Designing an antibody Fv against a colicin transporter

The target, a colicin transporter or possibly one domain of it: MFLWISGFLKGDVEDDSLKYELTVRPQFEALVMGCLGWKSLDESADGEWLLTDEQVQQIAIALNERLPTELDLFIGVRE

The starting Fv: VH: QVQLQQPGAELVKPGASVKLSCKASGYTFTNGLMHWVKQRPGHGLEWIGEILPLLGLTNYNEKIQKKATLTADKSSSTAFMQLSSLTSEDSAVYYCARVLETHVADVWGAGTTVTVSS VL: DILLTQSPAILSVSPGERVSFSCRASQSVYKYLHWYQQRTNGSPRLLIKYADELQSGIPSRFSGSGSGTDFTLSINSVESEDIANYYCQQNYAVPVTFGSGTKLEIK

Structure prediction before any mutation:
Amino acid sequence: MFLWISGFLKGDVEDDSLKYELTVRPQFEALVMGCLGWKSLDESADGEWLLTDEQVQQIAIALNERLPTELDLFIGVRE
Amino acid sequence: QVQLQQPGAELVKPGASVKLSCKASGYTFTNGLMHWVKQRPGHGLEWIGEILPLLGLTNYNEKIQKKATLTADKSSSTAFMQLSSLTSEDSAVYYCARVLETHVADVWGAGTTVTVSS
Amino acid sequence: DILLTQSPAILSVSPGERVSFSCRASQSVYKYLHWYQQRTNGSPRLLIKYADELQSGIPSRFSGSGSGTDFTLSINSVESEDIANYYCQQNYAVPVTFGSGTKLEIK
């Protein structure tokens, strides 16, 4: 299991295809979960969760990654 | 020029606590992680944990009895590690190391030698 | 935890010889394997990141290779300033772990 970030176009648009993806390495799982207030992957990650602008900024710092703020970004667990 | 300044030595008694400092300069302190690493003679390098100074988030090596508490002071660009309930097994050199975009520790302090003696 | 096994414990070579340092991981770390040099009384110094990327400021006689579980650091012509301990380190997963080190001696 691992954390996965996905990005889609904002607003009410026809194009619902995936525009961005990022796999969170195990090294960063605890830091990213800290940004979300999650305690474990098993307890918190049921489905896809829309990130707030603040969460996007915090996660970008924790990962040392530039995240595309023009998209709606979701986080979830993948296998 | 990027630097991590650590005091050279600390002499402490068994059962006491010590707070080790790591002052960062030459880069934006909140733009990454600070790692702490222990080196005992004959035991190599052992990762203690990390702190994200911007948010105060920490992550520790769970295999090591938790003796360390990591904190950071953004206003002084200084990371701290407090070691508590010291025993002779805590005698070691303790390094701080910066981790930025490469996700690899590319700048290290000179280390603080902690000696626990009765 | 991901165990890193370094071999041999000691390498003893003449100046100008090629040497290789071995690091084996207990499970795949992909390319998240890094090499450090530590001289006597010195701090660790990053040499190679991500298995094969030479760190800025490191002499080109150093190189790295490997992926997954088997990794090699090489010095193609050893110089006297290369006397040090060499450690591999993985940061694929927490806890970050280091190998036990290989000491390089010059005859």

The site on the target is mostly helical, taking in Pro26, Gln27, Phe28, Ala30, Leu31, Gly34 and Cys35 in one stretch and Gln58, Ile61, Ala62 and Leu63 in another. Arg25 and Asn64 lie in loops. Binder residues are marked VH or VL and numbered sequentially along each chain, not by an antibody scheme.

All structures here are models, and all binding outcomes are predictions from them, not measurements. Each trial alters the template, the best design so far, and is compared with it.

1. With phenylalanine in place of VH Leu33, is the Fv predicted to be a stronger binder, a weaker binder or unchanged? Result: a weaker binder, so the starting design stays the template. Leu33, in CDR-H1, packs against target Leu31, while the variant cannot be placed reliably on the target. Both side chains are hydrophobic, so the trouble may be shape: a rigid, larger ring may not fit where leucine does.

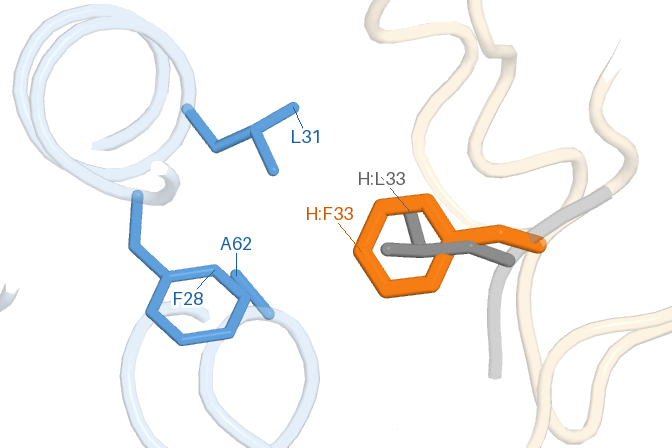
Phenylalanine in place of VH Leu33 near target Phe28, Leu31 and Ala62, with the old side chain gray, the new one orange and target residues blue. These views use one predicted model apiece and draw its polar contacts as dashes; the text counts only contacts that most of the models share.

2. Would you keep or drop a variant with asparagine in place of VH Leu52, isoleucine in place of VH Leu55, serine in place of VH Leu57 and tyrosine in place of VL Asn91? Result: drop it; predicted binding suffers. The three CDR-H2 leucines rest on target Ala62, Gln58 and Gly34 respectively, and Asn91, in CDR-L3, touches target Gln27 and hydrogen-bonds through its backbone to target Arg25. The variant has no dependable pose. Polar side chains may weaken the hydrophobic patch, but no single substitution can be blamed.

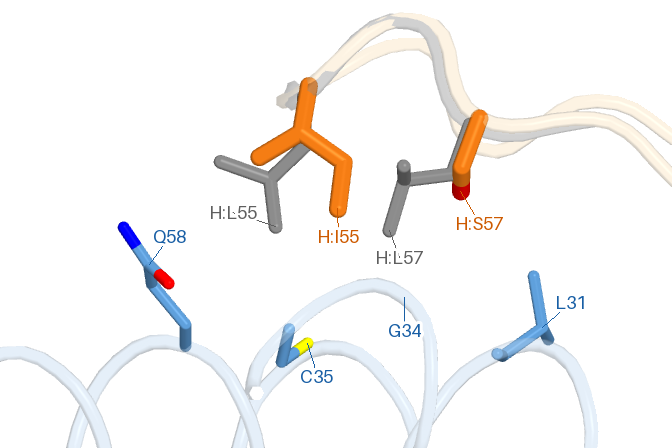
Isoleucine in place of VH Leu55 and serine in place of VH Leu57, overlaid on the template's pose with target Leu31, Gly34, Cys35 and Gln58.

3. Is proline in place of VH His103 enhancing, neutral or detrimental for predicted affinity? Result: enhancing, and the variant becomes the template. His103, in CDR-H3, packs on target Phe28 and hydrogen-bonds to target Arg25 and the backbone of target Leu63. Proline gives up those bonds and lies against target Phe28 and Asn64. The VH Thr102 backbone gains a hydrogen bond to target Asn64, and VH Leu55 reaches target Cys35, although VH Leu54 slips away from target Ile61. Proline restricts the backbone, so it may hold the loop in a shape worth more than the lost bonds.

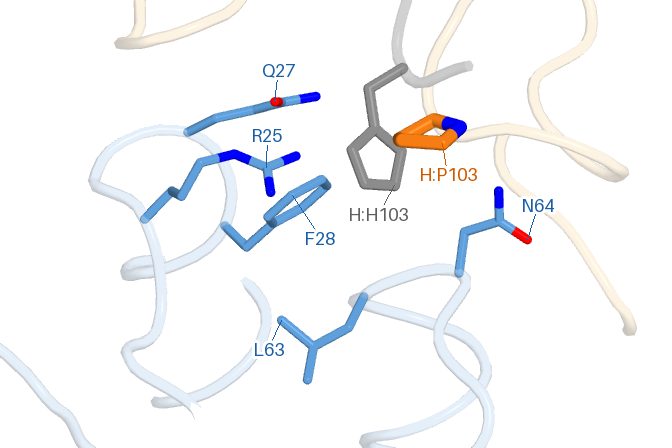
Proline in place of VH His103, with target Arg25, Gln27, Phe28, Leu63 and Asn64.

4. Into which bin does aspartate in place of VH Asn31 fall: stronger, weaker or no change in predicted binding? Result: essentially no change, and the template stands. Either residue only grazes target Ile61. The two are similar in size, and the added charge apparently finds no partner at this edge of CDR-H1.

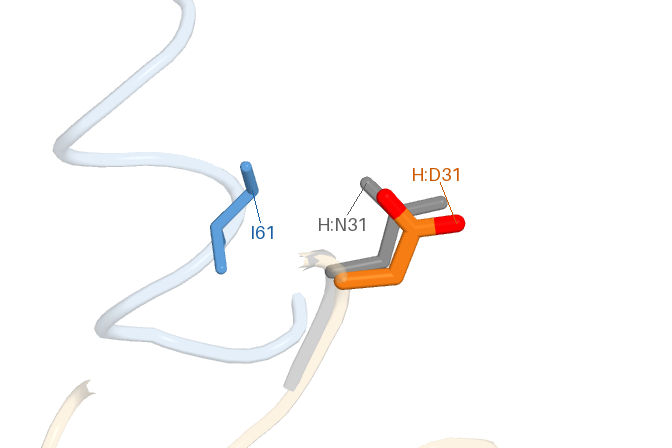
Aspartate in place of VH Asn31, with target Ile61.

5. Would you keep or drop a VH with glycine in place of Thr30, proline in place of Gly32, threonine in place of Leu57 and valine in place of Thr102? Result: drop it; predicted binding suffers badly. In the template, Thr30 and Gly32 brush target Ile61, Leu57 covers target Gly34 and Cys35, and the Thr102 backbone bonds to target Asn64. The variant's placement is uncertain. Changing glycine and proline content could reshape CDR-H1, and threonine could be too short at 57, but these effects cannot be separated.

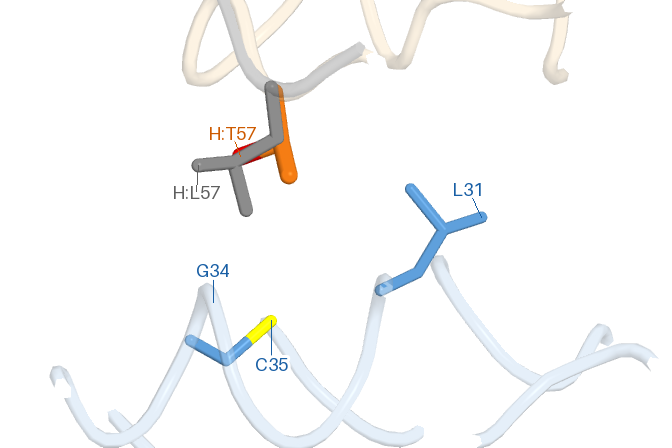
Threonine in place of VH Leu57, overlaid on the template's pose with target Leu31, Gly34 and Cys35.

6. In VH, put phenylalanine in place of Leu54, threonine in place of Leu55, tryptophan in place of Leu57 and tyrosine in place of Leu100: is the predicted effect enhancing, neutral or detrimental? Result: strongly detrimental, so the template is retained. Leu54 skims target Gln58 and Ile61, Leu55 packs on target Cys35 and Gln58, Leu57 on target Gly34 and Cys35, and the Leu100 backbone bonds to target Asn64. No trustworthy pose emerges for the variant. Glycine leaves a helix surface open to close approach, and bulky rings may prevent that fit, though none is tested alone here.

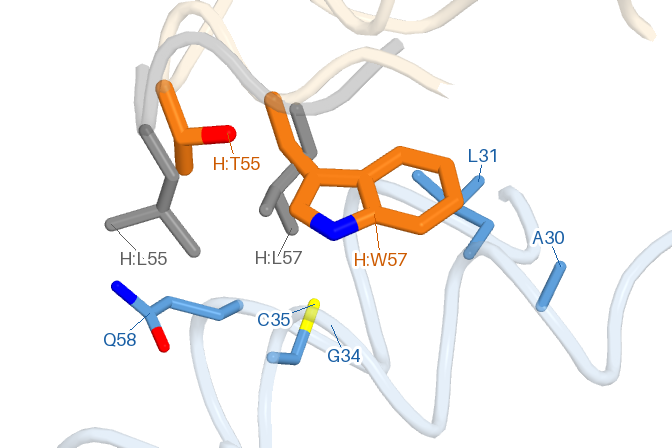
Tryptophan in place of VH Leu57 and threonine in place of VH Leu55, with target Ala30, Leu31, Gly34, Cys35 and Gln58.

7. With valine in place of VH Leu33, serine in place of VH Leu57, phenylalanine in place of VL Tyr32 and valine in place of VL Tyr92, is predicted binding stronger, weaker or unchanged? Result: much weaker, and the template stays. The leucines cover target Leu31, Gly34 and Cys35. Tyr32, in CDR-L1, leans on target Arg25, while Tyr92 packs on target Pro26 and shares a backbone hydrogen bond with target Gln27. The variant does not settle convincingly. Every replacement is smaller, so lost packing across both chains is a plausible cause.

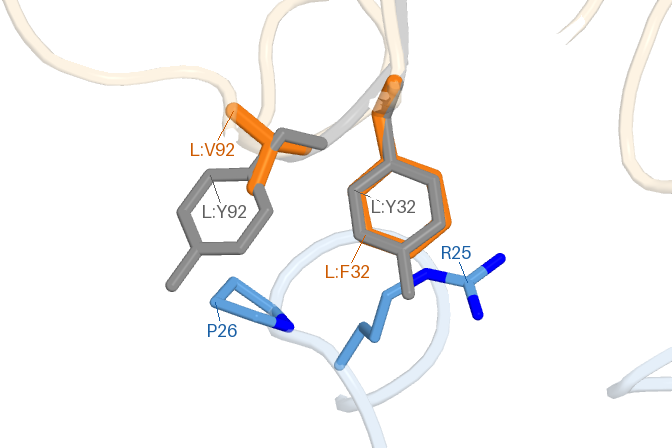
Phenylalanine in place of VL Tyr32 and valine in place of VL Tyr92, overlaid on the template's pose with target Arg25 and Pro26.

8. Would you keep or drop serine in place of VH Thr102? Result: either way; predicted binding hardly shifts, and threonine stays. Both residues hydrogen-bond to target Asn64 through their backbone, which probably explains why threonine's methyl group is dispensable.

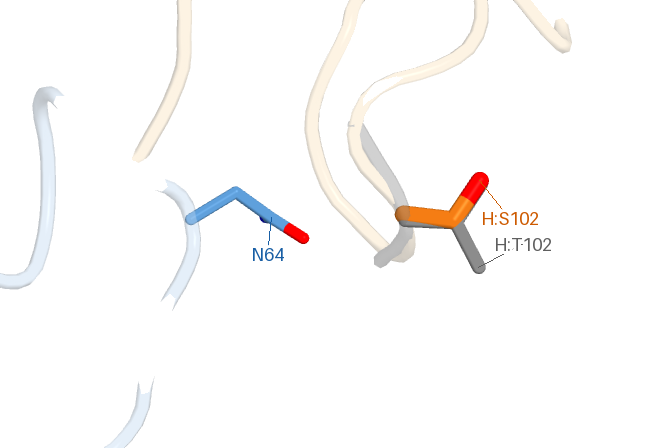
Serine in place of VH Thr102, with target Asn64.

9. How would you classify the predicted effect of aspartate in place of VH Asn31, aspartate in place of VL Asn91, tryptophan in place of VL Tyr92 and leucine in place of VL Val96? Result: enhancing, and all four enter the template. Where Asn91 only packed on target Gln27, Asp91 forms a salt bridge and a backbone hydrogen bond with target Arg25. Trp92 preserves the contacts with target Pro26 and Gln27 and extends its broader ring to target Arg25. Leu96 reaches target Gln27, whereas valine had no steady contact. VH Pro103 loses its packing on target Phe28. Asp31 still just brushes target Ile61 and was neutral in trial 4, so the gain probably comes from the CDR-L3 substitutions as a group.

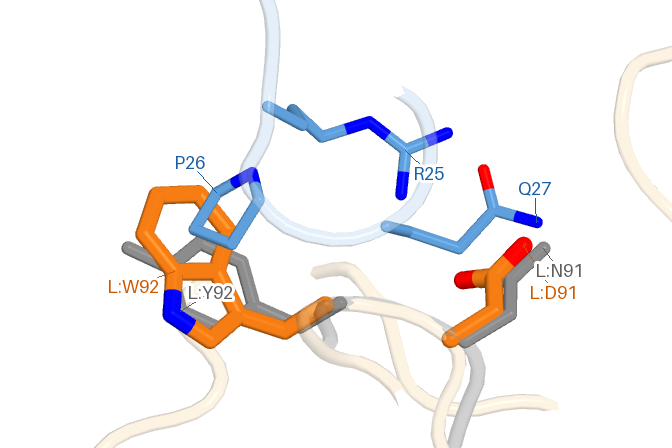
Tryptophan in place of VL Tyr92 and aspartate in place of VL Asn91, with target Arg25, Pro26 and Gln27.

10. Does leucine in place of VL Val94 give a stronger predicted binder, a weaker one or no change? Result: a stronger one, which becomes the template. Both side chains pack against target Gln27. VL Asp91 gains a hydrogen bond to that glutamine, while VL Leu96 loses touch with it. The longer leucine may seat CDR-L3 more snugly around Gln27.

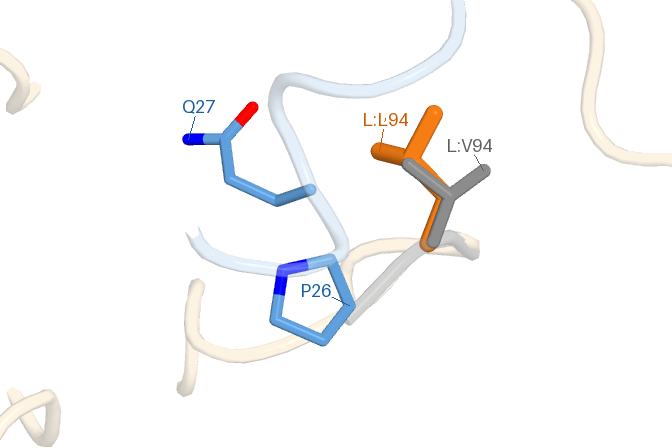
Leucine in place of VL Val94, with target Pro26 and Gln27.

11. Would you keep or drop a variant with tyrosine in place of VH Gly32, proline in place of VH Leu52, tryptophan in place of VL Tyr32 and phenylalanine in place of VL Leu94? Result: drop it; predicted binding falls sharply. In the template, Gly32 grazes target Ile61, and Leu52 lightly touches target Leu31, Cys35, Ile61 and Ala62. Tyr32 and Leu94 pack on target Arg25 and Gln27 respectively. The variant's position is unresolved. Larger rings may crowd the interface or proline may distort CDR-H2, but neither is isolated.

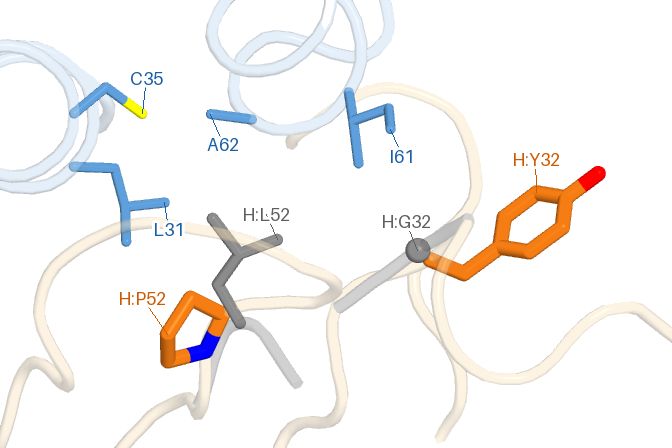
Proline in place of VH Leu52 and tyrosine in place of VH Gly32, overlaid on the template's pose with target Leu31, Cys35, Ile61 and Ala62.

12. Take phenylalanine in place of VH Leu54, histidine in place of VH Thr102, asparagine in place of VH Pro103 and phenylalanine in place of VL Leu94: enhancing, neutral or detrimental for predicted affinity? Result: strongly detrimental, and the template holds. Leu54 packs on target Gln58, the Thr102 backbone bonds to target Asn64, Pro103 again meets target Phe28 as well as Asn64, and Leu94 rests on target Gln27. The variant yields no reliable complex. It removes residues that helped in trials 3 and 10, a likely though unproven part of the loss.

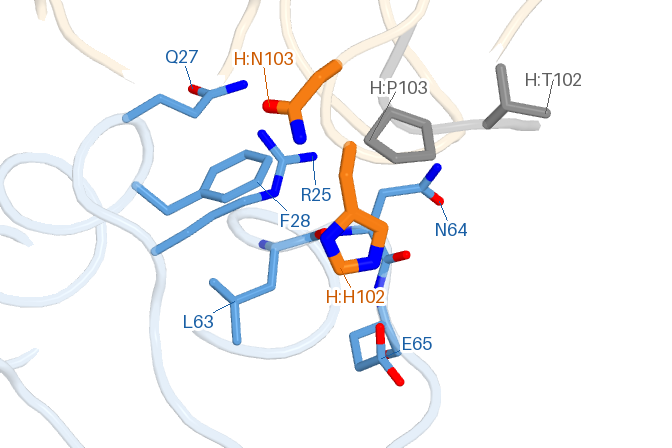
Asparagine in place of VH Pro103 and histidine in place of VH Thr102, overlaid on the template's pose with target Arg25, Gln27, Phe28, Leu63, Asn64 and Glu65.

13. Is predicted binding stronger, weaker or unchanged for a VH with aspartate in place of Thr28, proline in place of Val99, alanine in place of Leu100 and isoleucine in place of Ala105? Result: stronger, and all four are carried forward. Positions 28 and 105 make no steady target contact before or after. Pro99 newly grazes target Asn64, and Ala100 does likewise, without the backbone hydrogen bond that Leu100 made. Elsewhere, VH Leu52 packs on target Ala62, VH Leu54 on target Ile61, and VL Asp91 trades its hydrogen bond to target Gln27 for packing. The substituted residues' own contacts do not explain the gain, which may come indirectly from loop shape.

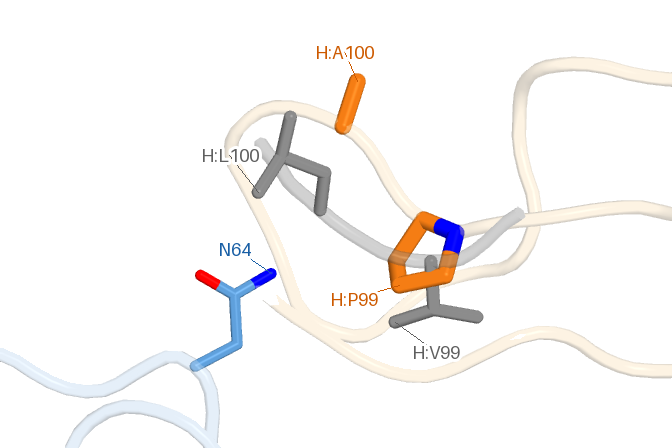
Alanine in place of VH Leu100 and proline in place of VH Val99, with target Asn64.

14. Would you keep or drop tryptophan in place of VH Asn59? Result: drop it; predicted binding is far weaker. Asn59, in CDR-H2, only skims target Ala30 and Leu31. Tryptophan packs against both, while VL Asp91 loses its packing on target Gln27. These contacts hardly account for so large a loss, though the ring may wedge the Fv out of position. More contact at one residue need not improve the whole interface.

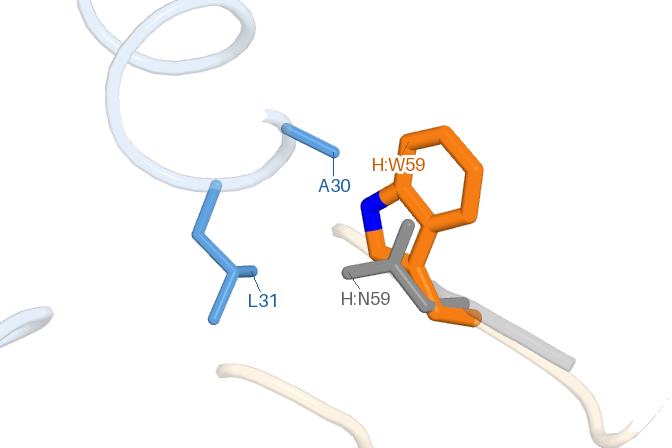
Tryptophan in place of VH Asn59, with target Ala30 and Leu31.

15. Would you call aspartate in place of VH Ala100 enhancing, neutral or detrimental for predicted affinity? Result: about neutral, so alanine remains. Both residues make only glancing contact with target Asn64, suggesting that the charge has little to gain or disturb here.

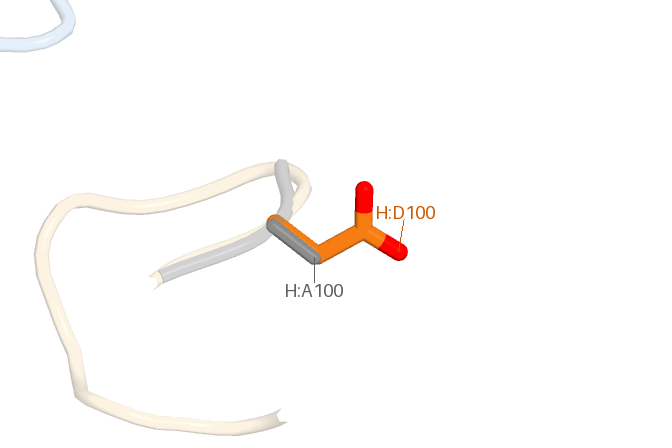
Aspartate in place of VH Ala100, with no target residue near enough to be drawn.

The best design is the template from trial 13, with a confidently modelled interface and far better predicted binding than the start. It carries VH Asp28, Asp31, Pro99, Ala100, Pro103 and Ile105, and VL Asp91, Trp92, Leu94 and Leu96.

Its sequence: VH: QVQLQQPGAELVKPGASVKLSCKASGYDFTDGLMHWVKQRPGHGLEWIGEILPLLGLTNYNEKIQKKATLTADKSSSTAFMQLSSLTSEDSAVYYCARPAETPVIDVWGAGTTVTVSS VL: DILLTQSPAILSVSPGERVSFSCRASQSVYKYLHWYQQRTNGSPRLLIKYADELQSGIPSRFSGSGSGTDFTLSINSVESEDIANYYCQQDWALPLTFGSGTKLEIK

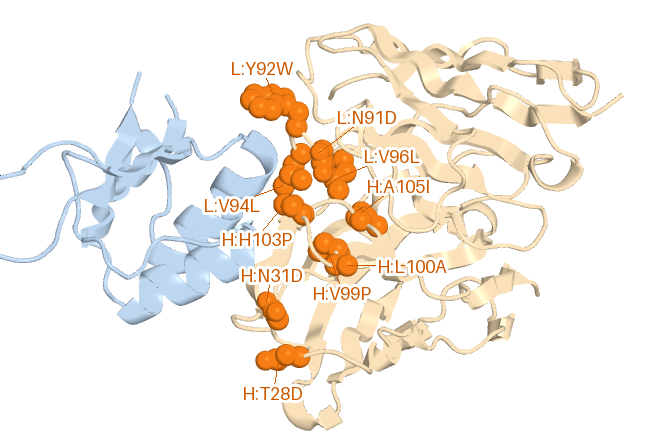
The whole final complex, with the target pale blue, the binder pale orange and side chains that differ from the start as orange spheres.

What does this target want from a binder? Against its helices, the predictions favor leucine at VH 33, 52, 54, 55 and 57, covering target Leu31, Gly34, Cys35, Gln58, Ile61 and Ala62. Only position 33 is tested alone, so the CDR-H2 leucines are supported as a group. At target Phe28 and Asn64, they favor proline at VH 103, beside a backbone hydrogen bond from VH 102, where threonine or serine serves.

Around target Arg25, Pro26 and Gln27, the predictions favor aromatic VL Tyr32 and Trp92, acidic VL Asp91, and leucine at VL 94 and 96, with only Leu94 shown to help on its own. Asp91 keeps its backbone bond to target Arg25 in the final model, but the salt bridge does not persist.

The predictions argue against phenylalanine at VH 33, tryptophan at VH 59, and combinations that swap the interface leucines for short polar residues or bulky rings. Aspartate at the peripheral VH 31 or 100 makes little predicted difference.